Tuning a minibinder against the hydrolase RBBP9

The starting design is a 64-residue minibinder that meets its target, the hydrolase RBBP9, with two helices and the loop between them. All structures and binding effects here are computed, not measured.

Target sequence: MDMEEVKVVIVPGNGAGNVEAANWYGWLHYKLKENNVKSILRNMPDPITARESVWLPFMQDELGCDENTIIVGHSSGAEAAMRYTETHKVKGIVLVSACVTDLGDANERASGYYNRLWQWDSIRANTGFIAQYGSTDDPFIPWLEQKEVADQLNSNLFKFEDKGHFMNTAFPELLAFLKSVL

Starting design: MSFDEEIEKELKRLERKIKQIKFVVKNDGMPEDNKVQYIEAIIIKIENVLEEIEDIIEEEKKKQ

Modelled complex:
């Protein structure tokens, strides 16, 4: 009987370009590897619109998401993580700058994440834990959207007032949290 | 929703997009290549807001 290896899959936000160089994604990816944690970070297909019909199959088939996976999703990647977890078991999800609506943007509407109700109970049932990072000064995602995600999922919410959209090149708080659950 | 209310809604969206660009520009820790990529993505969303405004104007013209 094999012990299945826990892995971290980092799902970036839309528009990130080269994800290893964007925000904290590469920094976290390599810090996890330095700590002998399997970490997956890949450029996403359809990177501007981040269509659910493209991203969810990619997460399953190419990134290898499974029941031993902790998914770390940022912005659009948080919505992808939530939609994936509606129908697939995972070890945990970490949601950064999550929202529930297309915010009135045609590009976000075209993504398909926001055209139906969120299955909050299914998400909660399919993951071992839910951590969430949100900041009240996020210029992309209104706080009330982030708060609704937290309320509906009963997430372990780490609330900030000065992190904006979490676009800095390091994220030591997230690394510390991941070490605590690995 | 009235014409004025529809336009005001879109202007609020545009204001948010401008704030987003300003946030990206002011991020001292972000490499320039990342800033360019994010600003380009936000510009695409601004174009969509402008298209929505044009549609609102065209619908109002049909009433005249």
């Amino acid at each position: 009987m094999d012990m299945e290896e826990v892995k971290v899959v980092i799902v970036p936000g839309n528009g990130a370009g080269n994800v290893e160089a964007a925000n904290w994604y590469g920094w976290l990816h390599y810090k996890l590897k330095e700590n002998n944690v399997k970490s997956i970070l890949r450029n996403m297909p359809d990177p501007i619109t981040a269509r659910e019909s493209v991203w969810l199959p990619f997460m399953q088939d190419e990134l290898g998401c499974d029941e031993n996976t902790i998914i770390v999703g940022h912005s659009s990647g948080a919505e992808a993580a939530m939609r994936y977890t509606e129908t697939h078991k995972v070890k945990g999800i970490v949601l950064v700058s999550a929202c529930v609506t297309d915010l009135g943007d045609a590009n976000e509407r075209a993504s398909g994440y926001y055209n139906r109700l969120w299955q909050w109970d299914s998400i909660r049932a399919n993951t071992g834990f839910i951590a969430q990072y949100g900041s009240t000064d996020d210029p992309f995602i209104p706080w009330l959207e982030q708060k609704e995600v937290a309320d509906q999922l009963n997430s372990n919410l780490f609330k900030f007032e000065d992190k904006g959209h979490f676009m800095n090149t390091a994220f030591p708080e997230l690394l510390a949290f991941l070490k605590s659950v690995l | 929703m009235s014409f004025d209310e529809e336009i005001e809604k879109e202007l609020k969206r545009l204001e948010r997009k401008i704030k987003q660009i300003k946030f990206v520009v002011k991020n001292d820790g972000m490499p320039e290549d990342n800033k360019v990529q994010y600003i380009e993505a936000i510009i695409i969303k601004i174009e969509n807001v402008l298209e929505e405004i044009e549609d609102i104007i065209e619908e109002e013209k049909k009433k005249q």

Helix 1 runs past the target's Asp105, Pro139 and Phe140, and the loop rests on its Met167. Helix 2 covers the target's Gly15 to Gly17 and reaches its Glu108.

1. G29D and A41L replace a loop glycine that grazes target Thr169 and a helix 2 alanine that brushes target Gly15 and Ile48. Predicted binding improves, making this the current lead. Asp29 hydrogen-bonds to target Thr169 and Leu41 packs against target Asn14. Both plausibly fill unused space.

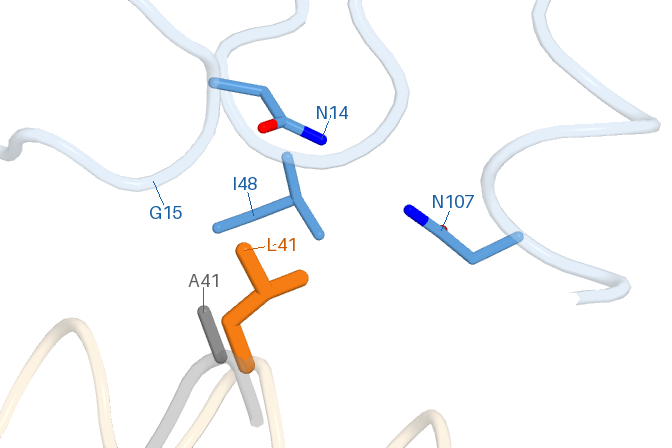
A41L near target Asn14, Gly15 and Ile48, with the old side chain gray, the new one orange and target residues blue. Here and below, any dashes link polar atoms that lie close in one sampled model; the text counts only contacts that most of the models share.

2. K17H, F23L, N34L and Q37K alter a salt bridge to target Asp105, a ring against target Pro139 and Met167, and lighter contacts around target Ala22 and Gly17. Against the current lead, this design likely loses badly on binding. No reliable pose emerges. The lost lysine charge is one suspect.

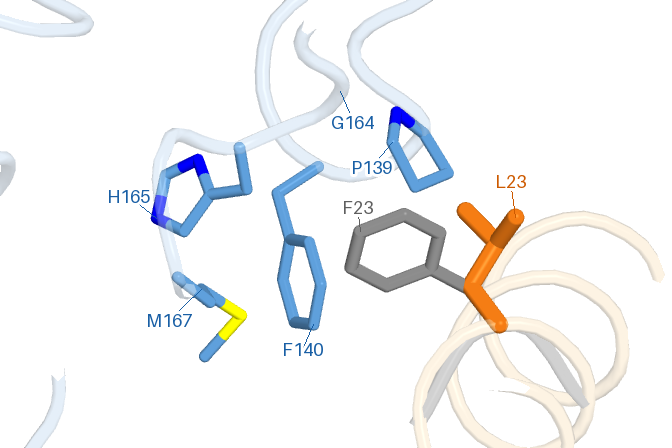
F23L, laid onto the earlier design's pose, near target Pro139 and Met167.

3. R16L, Q20M, N34E and K45E come next. Arg16 skims target Leu103, Gln20 hydrogen-bonds to target Pro139's backbone, Asn34 touches target Ala22, and Lys45 pairs with target Asp105 and Glu108. Modelled binding is severely impaired, and the placement is uncertain. Methionine cannot supply that hydrogen bond, and Glu45 would probably repel both acids.

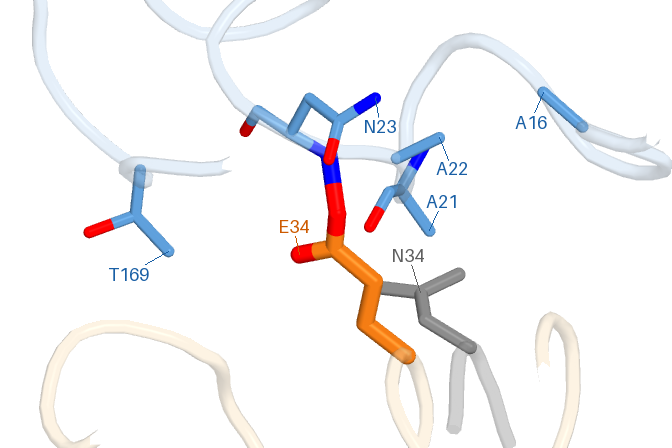
N34E near target Ala22 and Asn23.

4. Y38F and I42Q change two helix 2 residues: Tyr38 hydrogen-bonds to target Asn23 and packs against Met167, while Ile42 sits on target Phe140. Probably, the pair leaves the binder holding far less tightly. There is no dependable pose, but putting a polar amide against an aromatic ring may be costly, and the tyrosine hydroxyl goes too.

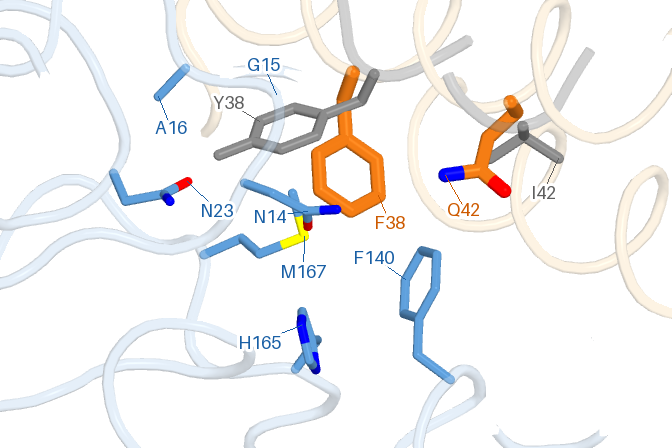
Y38F and I42Q near target Asn23, Phe140 and Met167.

5. K17N, Y38Q, I44V and K45H replace both lysines that pair with target Asp105, the tyrosine at target Asn23, and an isoleucine grazing target Ile48. Predicted binding worsens sharply. The model cannot settle on a placement, perhaps because the acidic patch loses two positive partners.

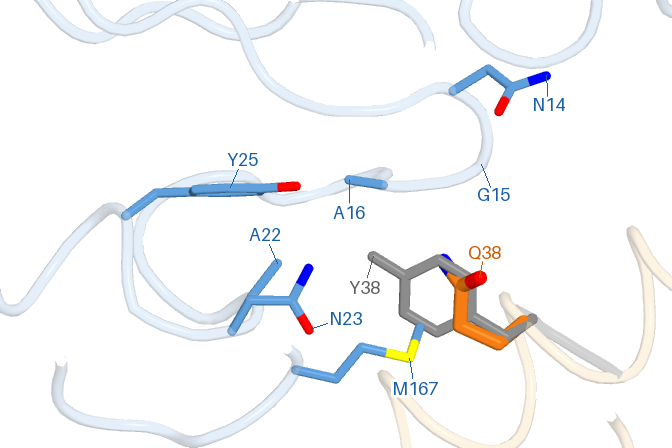
Y38Q near target Asn23 and Met167.

6. M30N and N48D swap a loop methionine lying on target Met167 and a helix 2 asparagine against target Ala106. This design likely wins on binding and becomes the current lead. Asn30 hydrogen-bonds to target Asn23 and the Met167 backbone, while Asp48 makes little contact. The loop may be better anchored, though neither mutation is tested alone.

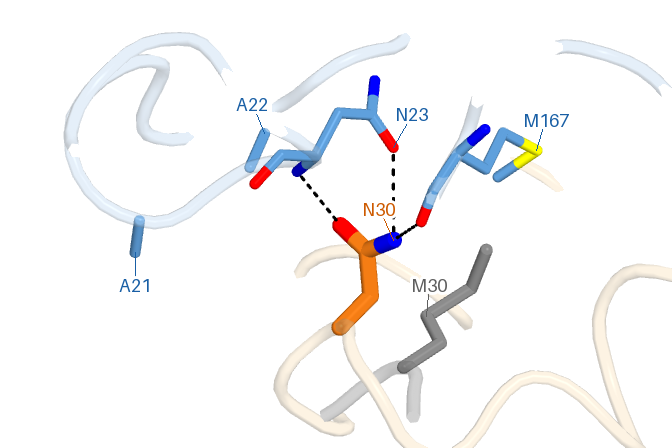
M30N near target Asn23 and Met167.

7. Q20K and D48Q change the glutamine nestled against target Pro139 and Phe140 and the aspartate skimming target Ala106 and Asn107. Binding is predicted to be heavily impaired, with no trustworthy pose. A charged lysine may fit poorly where a neutral amide meets a backbone beside nonpolar rings.

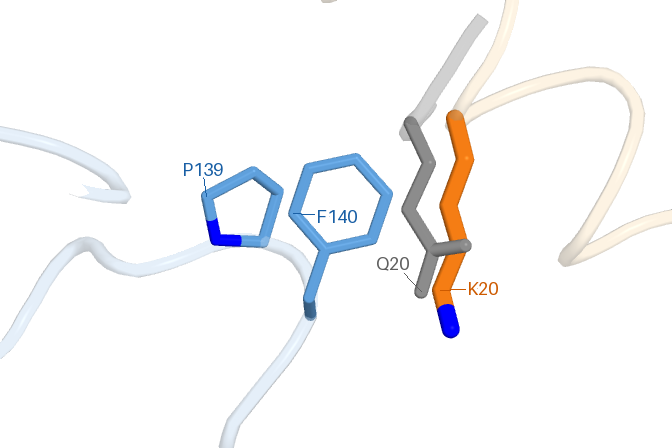
Q20K beside target Pro139 and Phe140.

8. N30M and Y38V replace two residues that both hydrogen-bond to target Asn23. Probably, they leave the binder holding about as tightly, so the current lead stays. Met30 returns to target Met167, Val38 makes only glancing contact, and binder Val24 picks up target Phe140. Tyr38 appears dispensable here, which shifts suspicion in design 4 toward I42Q.

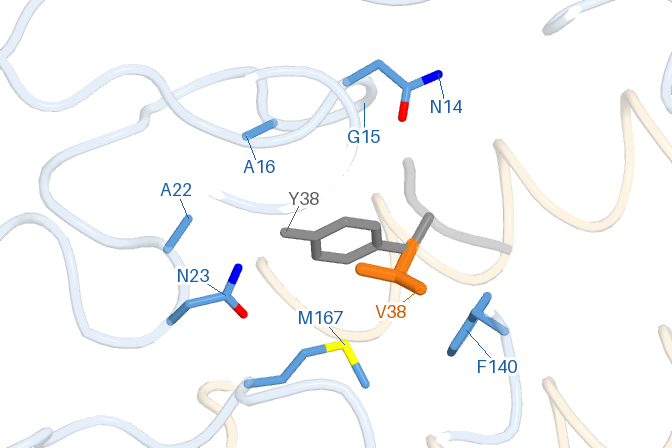
Y38V near target Asn23, Phe140 and Met167.

9. K19Y, N30M, Q37D and D48E span the interface. Lys19 rests on target Pro139, Asn30 bonds to target Asn23, Gln37 packs against target Gly15 and Ile48, and Asp48 grazes target Ala106. Computed binding improves, and all four carry forward in the current lead. Tyr19 keeps the proline contact and Met30 covers target Met167. Asp37 hydrogen-bonds to the backbone of target Gly17, and Glu48 to that of target Ala106 and Asn107, despite the like charge of nearby Asp105. Those backbone bonds may help, but the credit cannot be divided.

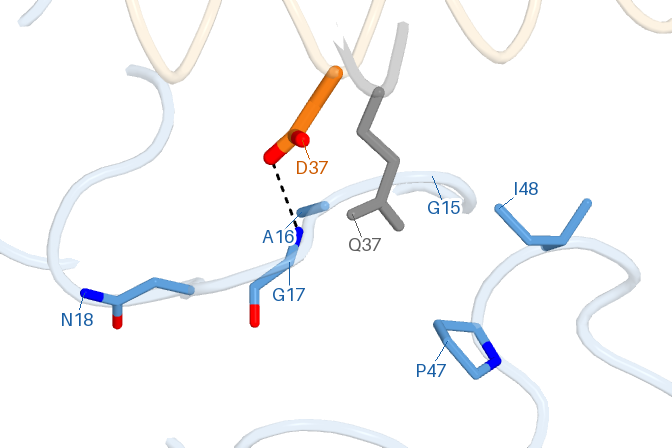
Q37D near target Gly15, Ala16 and Gly17.

10. Y19R, F23V, D29L and L41M replace two rings on target Pro139, the aspartate bonded to target Thr169 and the leucine on target Asn14. Against the current lead, they likely lose on binding by a wide margin. Met41 touches more of the target, but Arg19 finds no lasting partner, Val23 keeps only the proline, and Leu29 cannot make the aspartate's hydrogen bonds. A loosened loop may contribute.

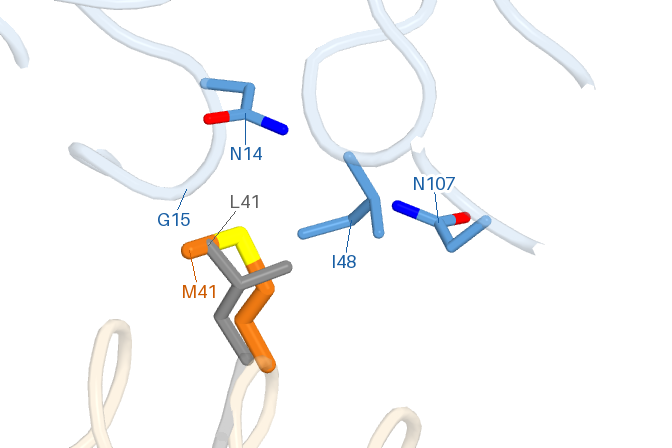
L41M near target Asn14, Gly15 and Ile48.

11. K17S, D29E, N34S and D37Q alter contacts with target Asp105, Thr169, Asn23 and Gly17, respectively. Modelled binding is greatly impaired. Glu29, Ser34 and Gln37 all still form hydrogen bonds, whereas Ser17 has no stable contact. The missing salt bridge is a reasonable suspect, as in designs 2 and 5.

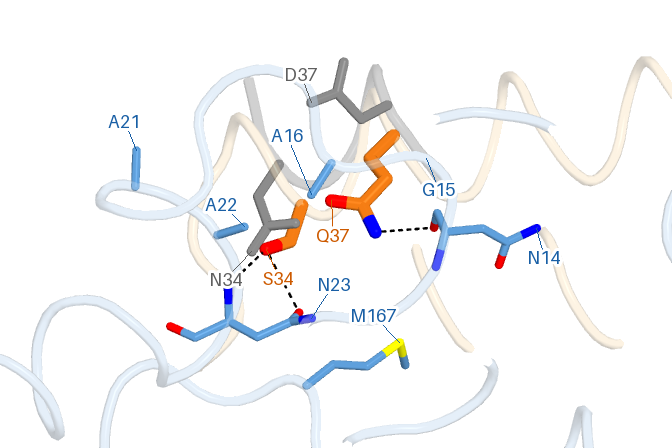
D37Q and N34S near target Asn14, Ala16 and Asn23.

12. D37L and K45E remove the hydrogen bond to target Gly17 and the salt bridges to target Asp105 and Glu108. Probably, they leave the binder holding much less tightly. Leu37 hardly engages, and Glu45 sits close to both acids. Attraction turning into repulsion likely explains part of the drop.

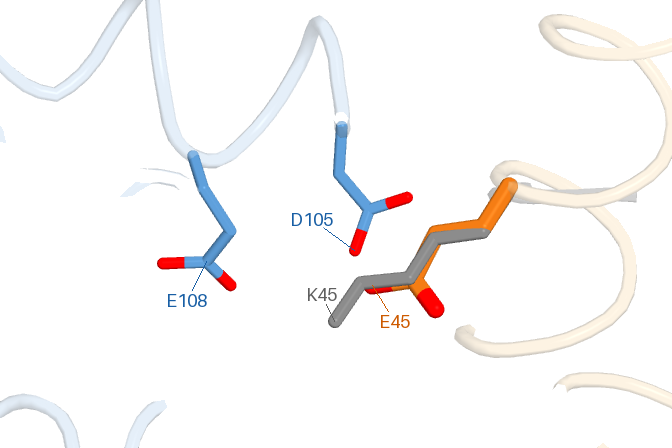
K45E beside target Asp105 and Glu108.

13. Q20Y and L41N replace the glutamine bonded to target Pro139 and the leucine against target Asn14. Predicted binding worsens greatly, and no credible pose results. Like methionine and lysine, tyrosine may fail to reproduce the glutamine's fit, although the lost leucine packing could also matter.

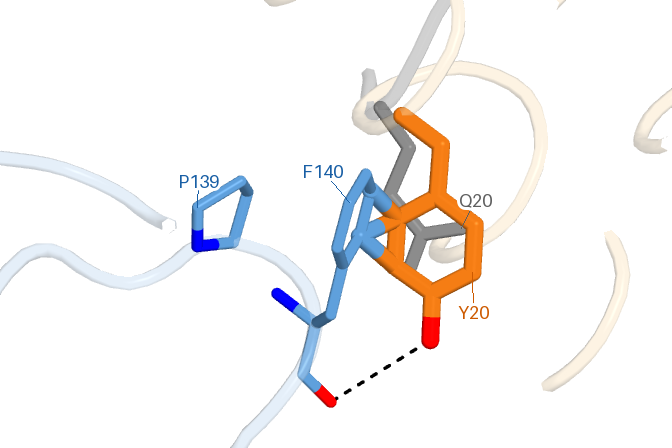
Q20Y beside target Pro139 and Phe140.

14. F23A and E48D trim the ring against target Pro139, Gly164 and Met167 and shorten the glutamate bonded to target Ala106 and Asn107. This design likely ties on binding, and the current lead stays. Ala23 keeps only the proline contact and Asp48 loses the hydrogen bonds, so both larger side chains seem less important than their contacts suggest.

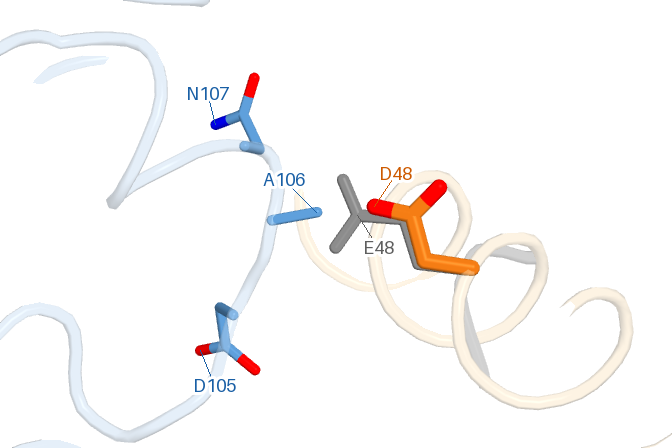
E48D near target Asp105, Ala106 and Asn107.

15. F23V and N34H change that same ring and the asparagine that touches target Ala22 and bonds to the Asn23 backbone. Binding is predicted to be impaired. Val23 touches only target Pro139, His34 bonds to target Asn23's side chain, and the binder's loop loses contacts with target Asn168. Since alanine is tolerated at 23, ring loss alone is an unlikely cause. Valine's poor fit in helices or histidine's bulk could be responsible.

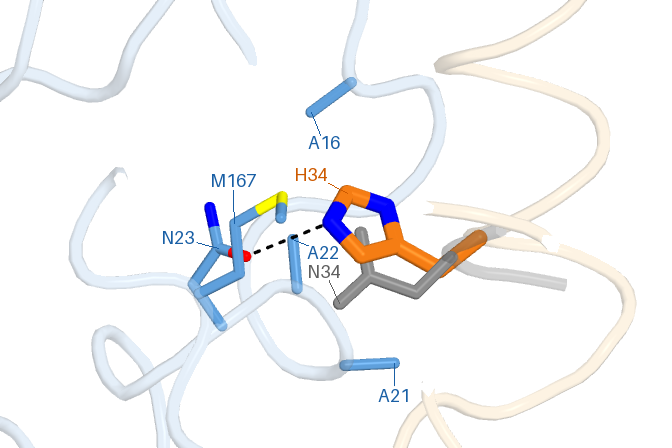
N34H near target Ala22 and Asn23.

16. R13K, N27Q, P31S and E48P alter contacts with target Gly104 and Asp105, Asn168, Thr169, and Ala106 and Asn107, respectively. Probably, the binder holds about as tightly, and the current lead is kept. Lys13 and Ser31 make faint contact, Gln27 rests on target Met167, and Pro48 on target Ala106. The contacts don't explain why losing Arg13's salt bridge and several hydrogen bonds costs so little.

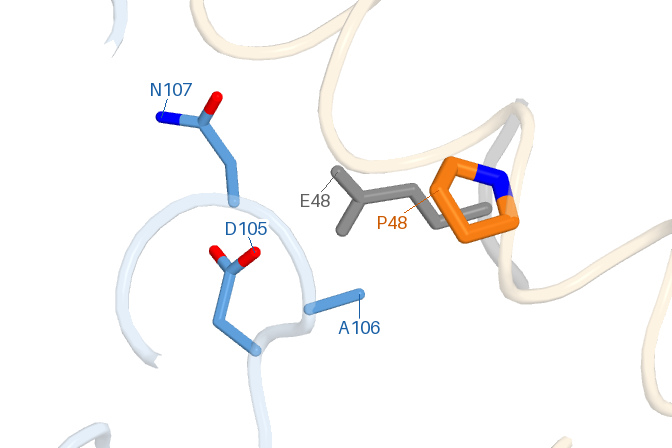
E48P near target Asp105, Ala106 and Asn107.

17. R16A and E48D replace an arginine with no consistent target contact and the glutamate bonded to target Ala106 and Asn107. Predicted binding holds, leaving the current lead in place. Ala16 also stays clear of the target, while Asp48 packs against target Ala106. Both positions appear permissive.

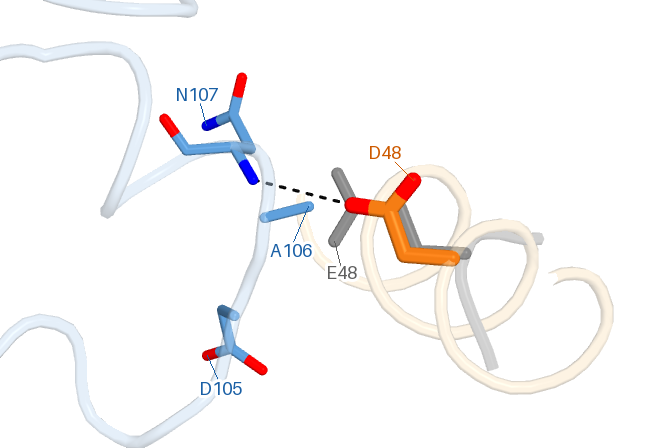
E48D beside target Asp105, Ala106 and Asn107.

The best overall is design 9, which has a confident modelled interface and is predicted to bind far better than the start. It carries K19Y, G29D, Q37D, A41L and N48E, with Met30 restored.

Final sequence: MSFDEEIEKELKRLERKIYQIKFVVKNDDMPEDNKVDYIELIIIKIEEVLEEIEDIIEEEKKKQ

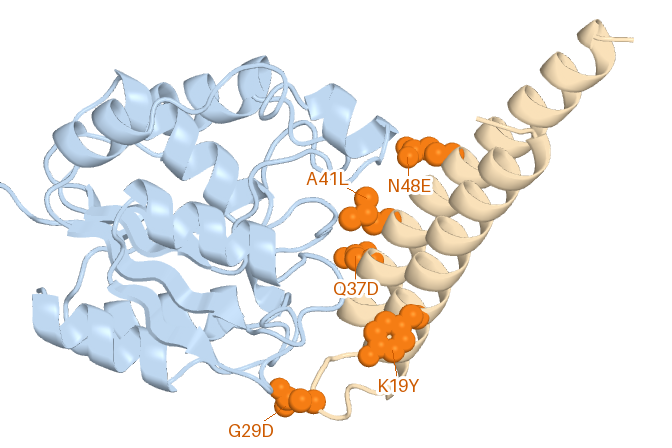
The whole final complex, with the target pale blue, the binder pale orange and side chains that differ from the start as orange spheres.

What does RBBP9 want from a binder? No mutation is tested singly, so these preferences are inferences. The predictions favor lysines at binder positions 17 and 45, facing the target's acidic Asp105 and Glu108, and glutamine at 20 for the backbone of target Pro139. They favor nonpolar packing from Leu41 on target Asn14 and Ile42 on target Phe140, with short hydrogen-bonding side chains at Asp29, Asn34 and Asp37 for target Thr169, Asn23 and Gly17. Tyr19 on target Pro139 is worth keeping on thinner evidence.

Binder positions 13, 16, 27, 30, 31 and 48 look more forgiving, and even the rings at 23 and 38 can be replaced in some combinations. The changes to avoid are those that keep appearing in large predicted losses: an acid at 45, removing the lysine at 17, and replacing the glutamine at 20.